Nanobody design against a SpoIIAA-like protein from Sediminitomix flava

Target sequence: MMSETMEVLKNKYCSLFHNKETETLDCIWNSQSYYMPEDEFKRFLLQVVDISTQEDANYIFCDNREFLFTMDDHFHQWHDINVAIPLSQNMRKMAFVQSPDFFTQVSVEQIFEEDHGKNMPVRHFEDSEEAKAWLLQN

Starting nanobody, numbered sequentially rather than by an antibody scheme: DVQLVESGGGLVQPGGSLRLSCAASESIAGWSALAWYRQGPGEQRELVAVISNGGKKGYADSVKGRFTISRDNAKNMVYLLMSNLRPEDTAVYYCNRFGRGPWGQGTQVTVSS

Structure prediction before any mutation:
Amino acid sequence: MMSETMEVLKNKYCSLFHNKETETLDCIWNSQSYYMPEDEFKRFLLQVVDISTQEDANYIFCDNREFLFTMDDHFHQWHDINVAIPLSQNMRKMAFVQSPDFFTQVSVEQIFEEDHGKNMPVRHFEDSEEAKAWLLQN
Amino acid sequence: DVQLVESGGGLVQPGGSLRLSCAASESIAGWSALAWYRQGPGEQRELVAVISNGGKKGYADSVKGRFTISRDNAKNMVYLLMSNLRPEDTAVYYCNRFGRGPWGQGTQVTVSS
Repeated sequence: MMSETMEVLKNKYCSLFHNKETETLDCIWNSQSYYMPEDEFKRFLLQVVDISTQEDANYIFCDNREFLFTMDDHFHQWHDINVAIPLSQNMRKMAFVQSPDFFTQVSVEQIFEEDHGKNMPVRHFEDSEEAKAWLLQN
Repeated sequence: DVQLVESGGGLVQPGGSLRLSCAASESIAGWSALAWYRQGPGEQRELVAVISNGGKKGYADSVKGRFTISRDNAKNMVYLLMSNLRPEDTAVYYCNRFGRGPWGQGTQVTVSS
């Protein structure tokens, strides 16, 4: 009956949890993300892609309430090819809880704006419970 | 290919005003963010202002209260109204899809007496 949520990745900036029963990856950022080098962000994102494929995860919940990293133009191209398109092969939905930083949040909204494959709805919420409810509704 | 064309720059005295315009070659209605950047002599390009599709605006501290960004999705235009200009505002100004896609040639703003 009960499925366990396991921490499958942790670094200085975030933790990634997997719930096998709901097929959900939870990415929880902390405020050290303000100081995060771009290379470490890229490395983390590639690990998320790998884990999503290995575990056949269909949903991502990303808690950005403490996420403070802002993306530049070169990052967007890299992300489209290496993250967004590969994720779209398995992901059915992604939900973000919004960053309180205006520039950070606009960067996050922009990153999945291009056509990154097919039928992977991405939504942004102020409330984590609303985000989870939307993510897991059938 | 999307093209962004900046205009409206010029020579202006300190305390003066200018309105910069940016014309996009395609619809901007689906773009979540548009921004103005500037690059002064010998400096790196820096963010000046951002406007979201929902109309929220953000500004660099150096221009807060003096500059206003706006967008007109129907005309595919982005604007930067600059007031109370200072010599340190001298730069080439660029509009951009908040760091995404191509950069235009920019428009020169020179603030000098």

All structures and effects on binding described here were predicted by computation, not measured.

1. The nanobody edits W31F in CDR1 and G99L in CDR3 together left predicted affinity about unchanged. Position 31 only grazed target E113 with either ring. G99 had skimmed target D73, whereas leucine packed against target M71, D72, D73 and S107 and made a backbone hydrogen bond to H76. Binder R97 and R100 lost contacts with target Q110, while binder F98 gained one, so gains and losses may have cancelled. The starting design remained the current lead.

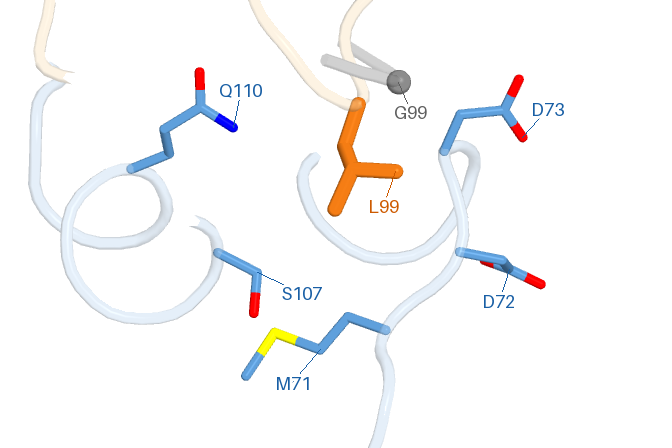
G99L near target M71, D72, D73, S107 and Q110, with the old side chain in gray, the new one in orange and target residues in blue. Only one of the repeated predictions is pictured each time, with dashes for its possible hydrogen bonds; the text follows the consensus of the predictions, so the two can differ.

2. With S32Y in CDR1, predicted affinity rose. Serine had hydrogen-bonded only to target E113. Tyrosine lay against target V106, E109, Q110, E113 and E114, with a hydrogen bond to E109 and a backbone one to E114. Covering this stretch of helix with a broad ring probably outweighed the salt bridges lost from binder R97 to target E113 and from binder R100 to target D80. This variant became the current lead.

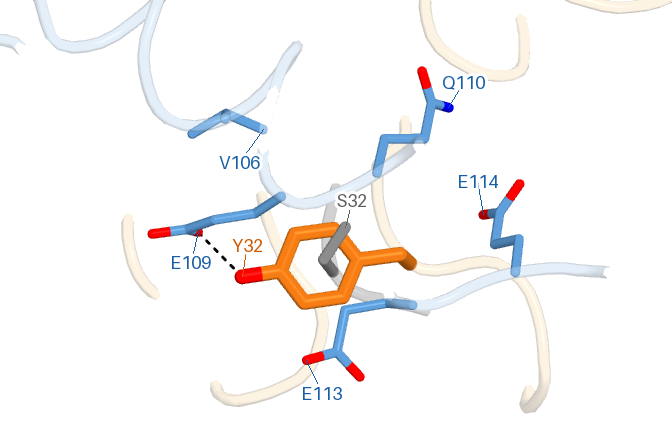
S32Y beside target V106, E109, Q110, E113 and E114.

3. Y32K, at the same CDR1 position, ranked far lower and was dropped. The complex could not be modelled with confidence, so nothing can be said of the lysine's contacts. Lysine might seem suited to the target's nearby glutamates, but positive charge apparently could not replace the ring's packing.

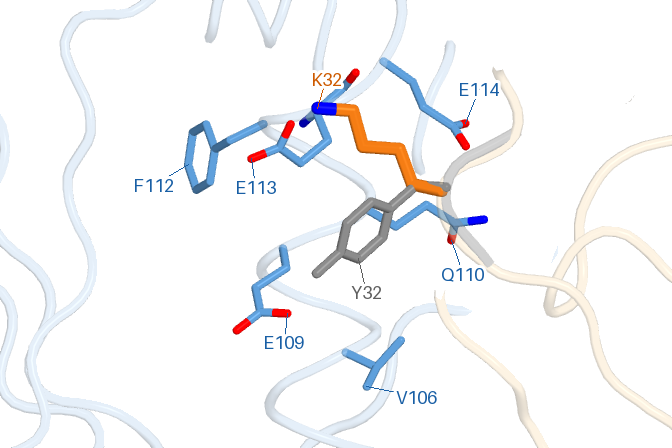
Y32K laid onto the earlier design's pose, with target V106, E109, Q110, F112, E113 and E114.

4. G58R in CDR2 made predicted affinity fall sharply, and was not kept. Glycine had sat at the edge of target F102 and F103, and the arginine variant had no reliable placement. A long, charged side chain may fit poorly beside these hydrophobic rings, or the backbone may need glycine's flexibility.

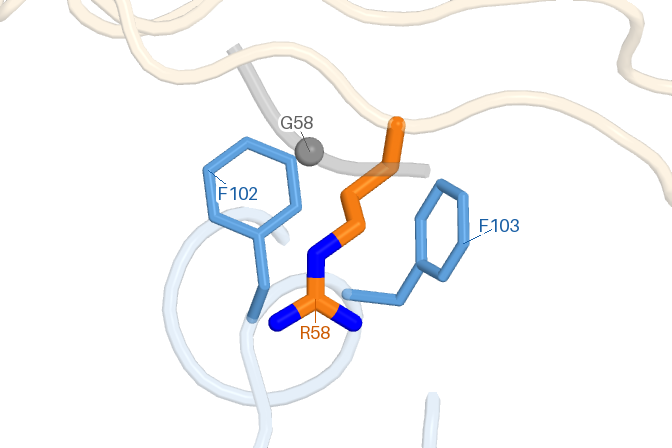
G58R beside target F102 and F103.

5. The CDR1 edit G30L ranked lower than the current lead, which stayed in place. Both glycine and leucine made only marginal contact with target E114, so the contacts do not explain the decline.

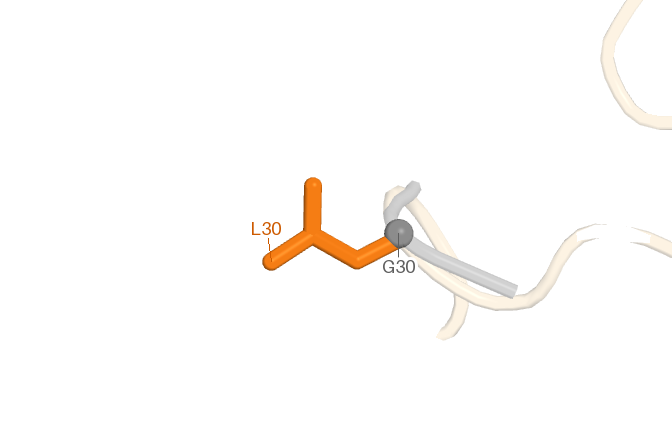
G30L, with no target residue close enough to be drawn.

6. Combining Y32L in CDR1 with F98Y in CDR3 brought a large fall in predicted affinity. Leucine still packed on target E109, Q110 and E113, but lost V106, E114 and the hydrogen bond to E109. Y98 kept phenylalanine's packing on target V106, S107 and Q110 and added a hydrogen bond to the backbone of target F103. Reduced coverage at position 32 is a plausible cause, though the edits were not separated. Neither was kept.

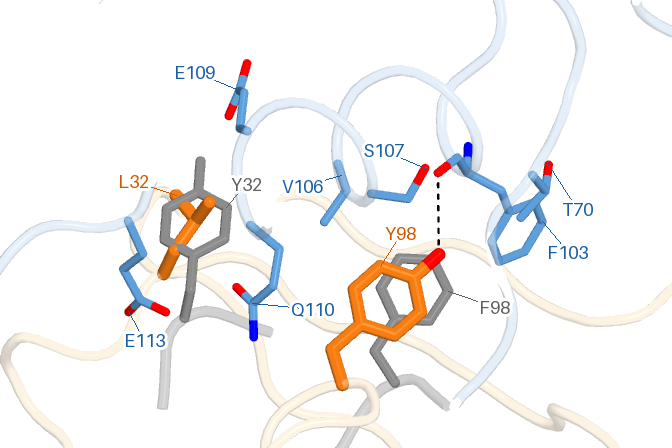
Y32L and F98Y among target T70, F103, V106, S107, E109, Q110 and E113.

7. K56R in CDR2, paired with G99L in CDR3, ranked higher. Arginine kept lysine's packing on target F102 and added a salt bridge to target E109, as its long chain and broad charged tip allow. Leucine packed on target M71 and S107, where glycine had merely brushed D72 and D73, and the CDR3 contacts with target Q110 were rearranged. G99L had brought no net gain in variant 1, but with a different partner and background, so the credit cannot be assigned. Both edits entered the current lead.

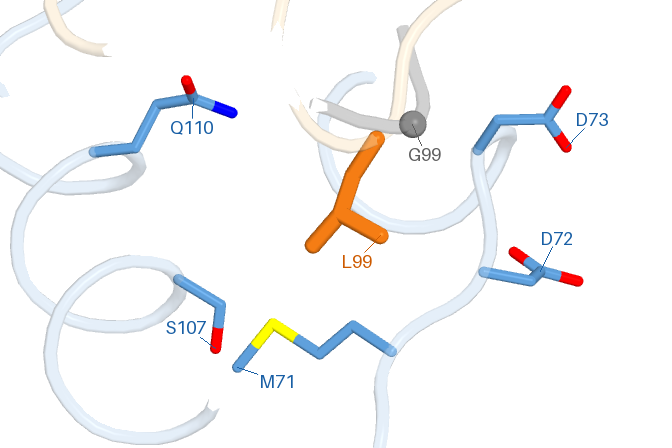
G99L near target M71, D72, D73, S107 and Q110.

8. Predicted affinity fell steeply with G30T in CDR1 and V50E in CDR2, and both were discarded. No dependable model of the complex emerged. Binder G30 had been peripheral, near target E114, while V50 had packed on target F103. Placing a carboxylate against that ring would probably be costly, but G30T may also have contributed, since glycine's earlier replacement had ranked lower too.

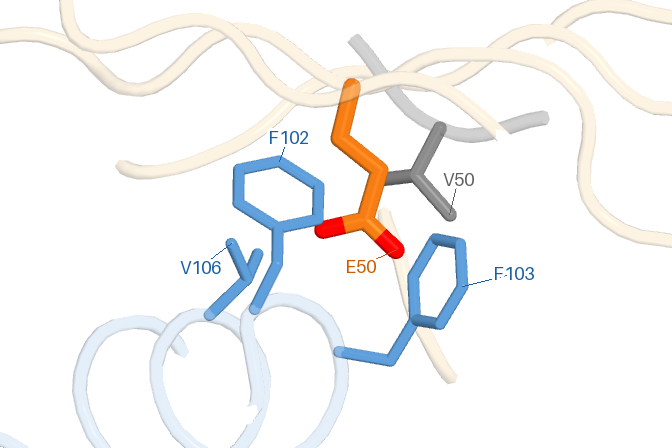
V50E near target F102, F103 and V106.

9. K57L in CDR2 ranked lower and was set aside. Leucine, like lysine, hardly reached target F102, so the added hydrophobicity brought no new packing. The contacts offer no reason for the loss itself.

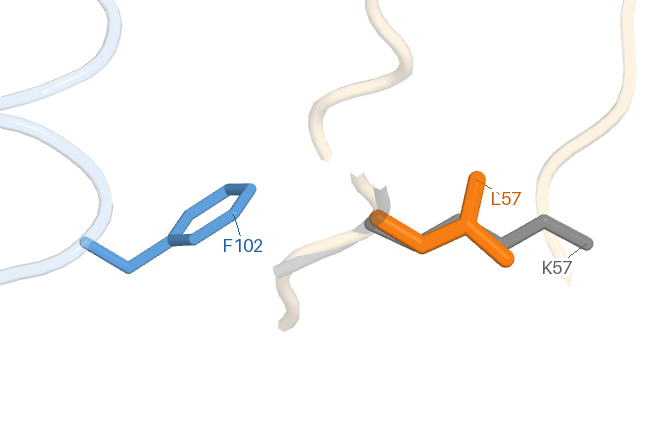
K57L near target F102.

10. When K57L in CDR2 was joined by R100Y in CDR3, predicted affinity again fell. Position 57 remained at the fringe of target F102. Tyrosine preserved arginine's packing and hydrogen bond with target H76, but turned the salt bridges to target E114 and D115 into neutral hydrogen bonds. Because K57L ranked lower alone, the cost of R100Y is uncertain. The current lead was retained.

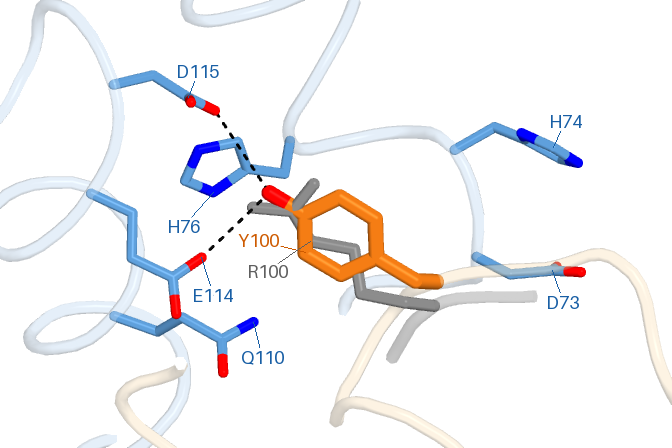
R100Y among target D73, H74, H76, Q110, E114 and D115.

11. A variant carrying Y32W in CDR1 and R56K in CDR2 ranked lower. Tryptophan reproduced most of tyrosine's contacts, including the hydrogen bond to target E109, but no longer packed on target V106. Lysine still lay on target F102 but lacked the salt bridge to E109. Either loss could account for the result, and neither edit was carried forward.

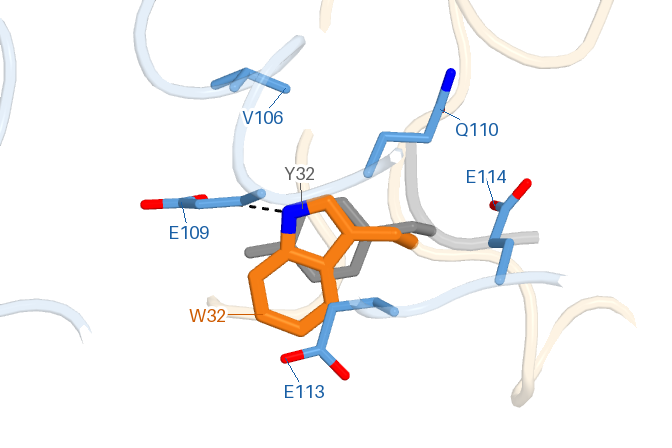
Y32W beside target V106, E109, Q110, E113 and E114.

12. Two CDR3 edits, F98L and G101D, together led to a fall in predicted affinity. The smaller leucine kept target V106 and the backbone hydrogen bond to Q110, but lost packing on target F103 and S107. Aspartate put a negative charge near target D73, which glycine had only skimmed. Thinner packing and charge repulsion may both have mattered, and the current lead stood.

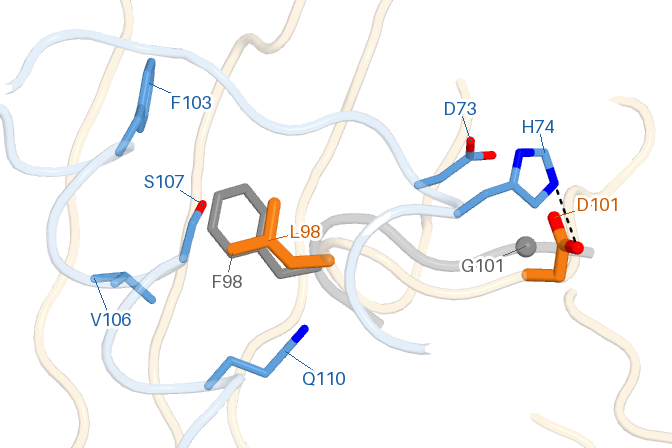
F98L and G101D among target D73, H74, F103, V106, S107 and Q110.

13. Y32S, restoring the original CDR1 residue, ranked far lower and was not adopted. The ring's broad contact shrank to hydrogen bonds with target E113, and binder R100 lost its hydrogen bond to target H76 and its salt bridge to D115. Together with variant 2, this suggested that the ring mattered in both backgrounds.

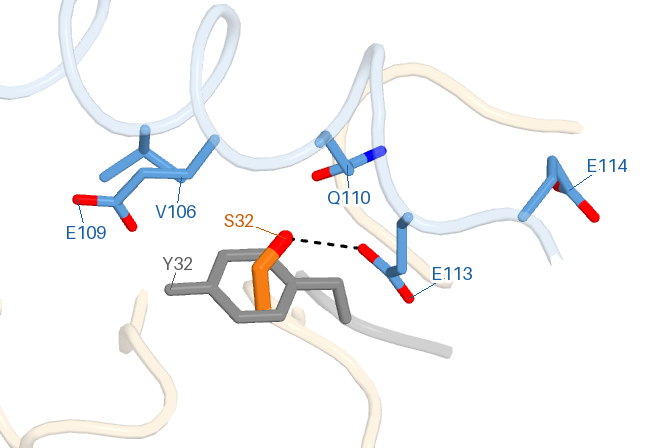
Y32S beside target V106, E109, Q110, E113 and E114.

14. R100P in CDR3 produced a large fall in predicted affinity. Arginine's contacts with target H76, E114 and D115 all disappeared, leaving proline in faint contact with target D73. Proline has neither reach nor charge and may also have bent the loop. A new salt bridge from binder R97 to target D73 did not make up for this, and R100 stayed.

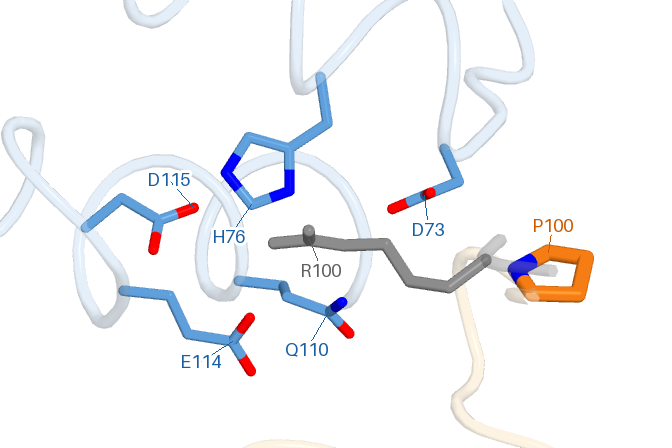
R100P among target D73, H76, Q110, E114 and D115.

15. Predicted affinity rose with Y32F in CDR1 and S52T in CDR2. Phenylalanine kept the packing on target E109, Q110, E113 and E114 and the backbone hydrogen bond to E114, but gave up V106 and the hydrogen bond to E109. Threonine, with its extra methyl group, packed on target V106, whereas serine had made no consistent contact. The tyrosine hydroxyl thus seemed dispensable in this pairing, although neither edit was tested alone. The variant became the current lead.

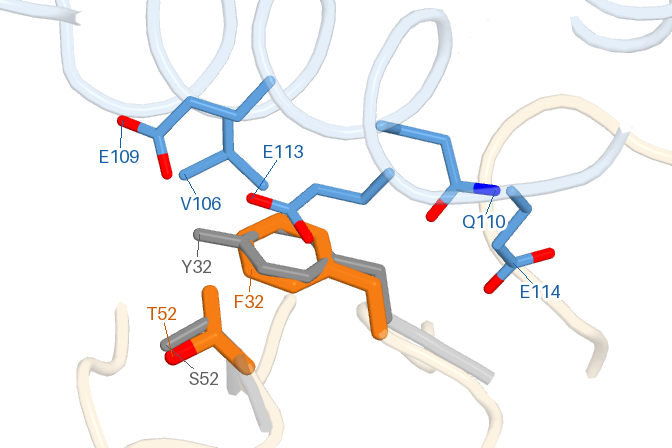
Y32F and S52T beside target V106, E109, Q110, E113 and E114.

16. The CDR3 pair R100P and G101A ranked far lower and was dropped. Proline packed on target D73 but again forfeited H76 and the salt bridges to E114 and D115. Alanine made no lasting contact, where glycine had grazed target D73 and H74. Since R100P alone had caused a large decline, it probably explains much of this one.

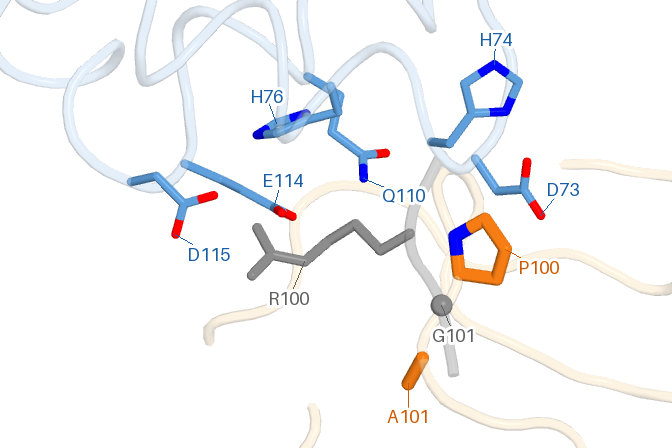
R100P and G101A among target D73, H74, H76, Q110, E114 and D115.

The best design overall was variant 15, which differed from the start by S32F, S52T, K56R and G99L. It ranked far higher than the starting nanobody, and its interface was predicted with confidence.

Final sequence: DVQLVESGGGLVQPGGSLRLSCAASESIAGWFALAWYRQGPGEQRELVAVITNGGRKGYADSVKGRFTISRDNAKNMVYLLMSNLRPEDTAVYYCNRFLRGPWGQGTQVTVSS

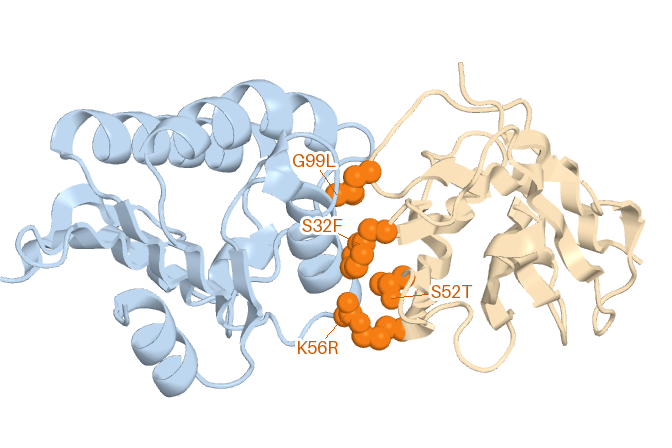
The whole final complex, with the target in pale blue, the binder in pale orange and side chains that differ from the start as orange spheres.

Against this target, the predictions favored an aromatic ring at binder position 32, phenylalanine or tyrosine, lying across target E109, Q110, E113 and E114. The target's hydrophobic patch of F102, F103 and V106 was met by nonpolar surfaces from binder L47, V50, T52 and F98, with L99 extending the packing to target M71 and S107. Arginines suited the surrounding acidic residues: binder R56 paired with target E109, R97 with E114, and R100 with E114 and D115 while resting on H76. Framework R45 and W103 contacted target D73, but were never varied.

The predictions disfavored serine or lysine at binder position 32, proline at 100, arginine at 58, and leucine at the peripheral positions 30 and 57. With less certainty, because these edits came only in pairs, they also argued against leucine at 32 or 98 and against acidic side chains at 50, beside target F103, or at 101, beside target D73.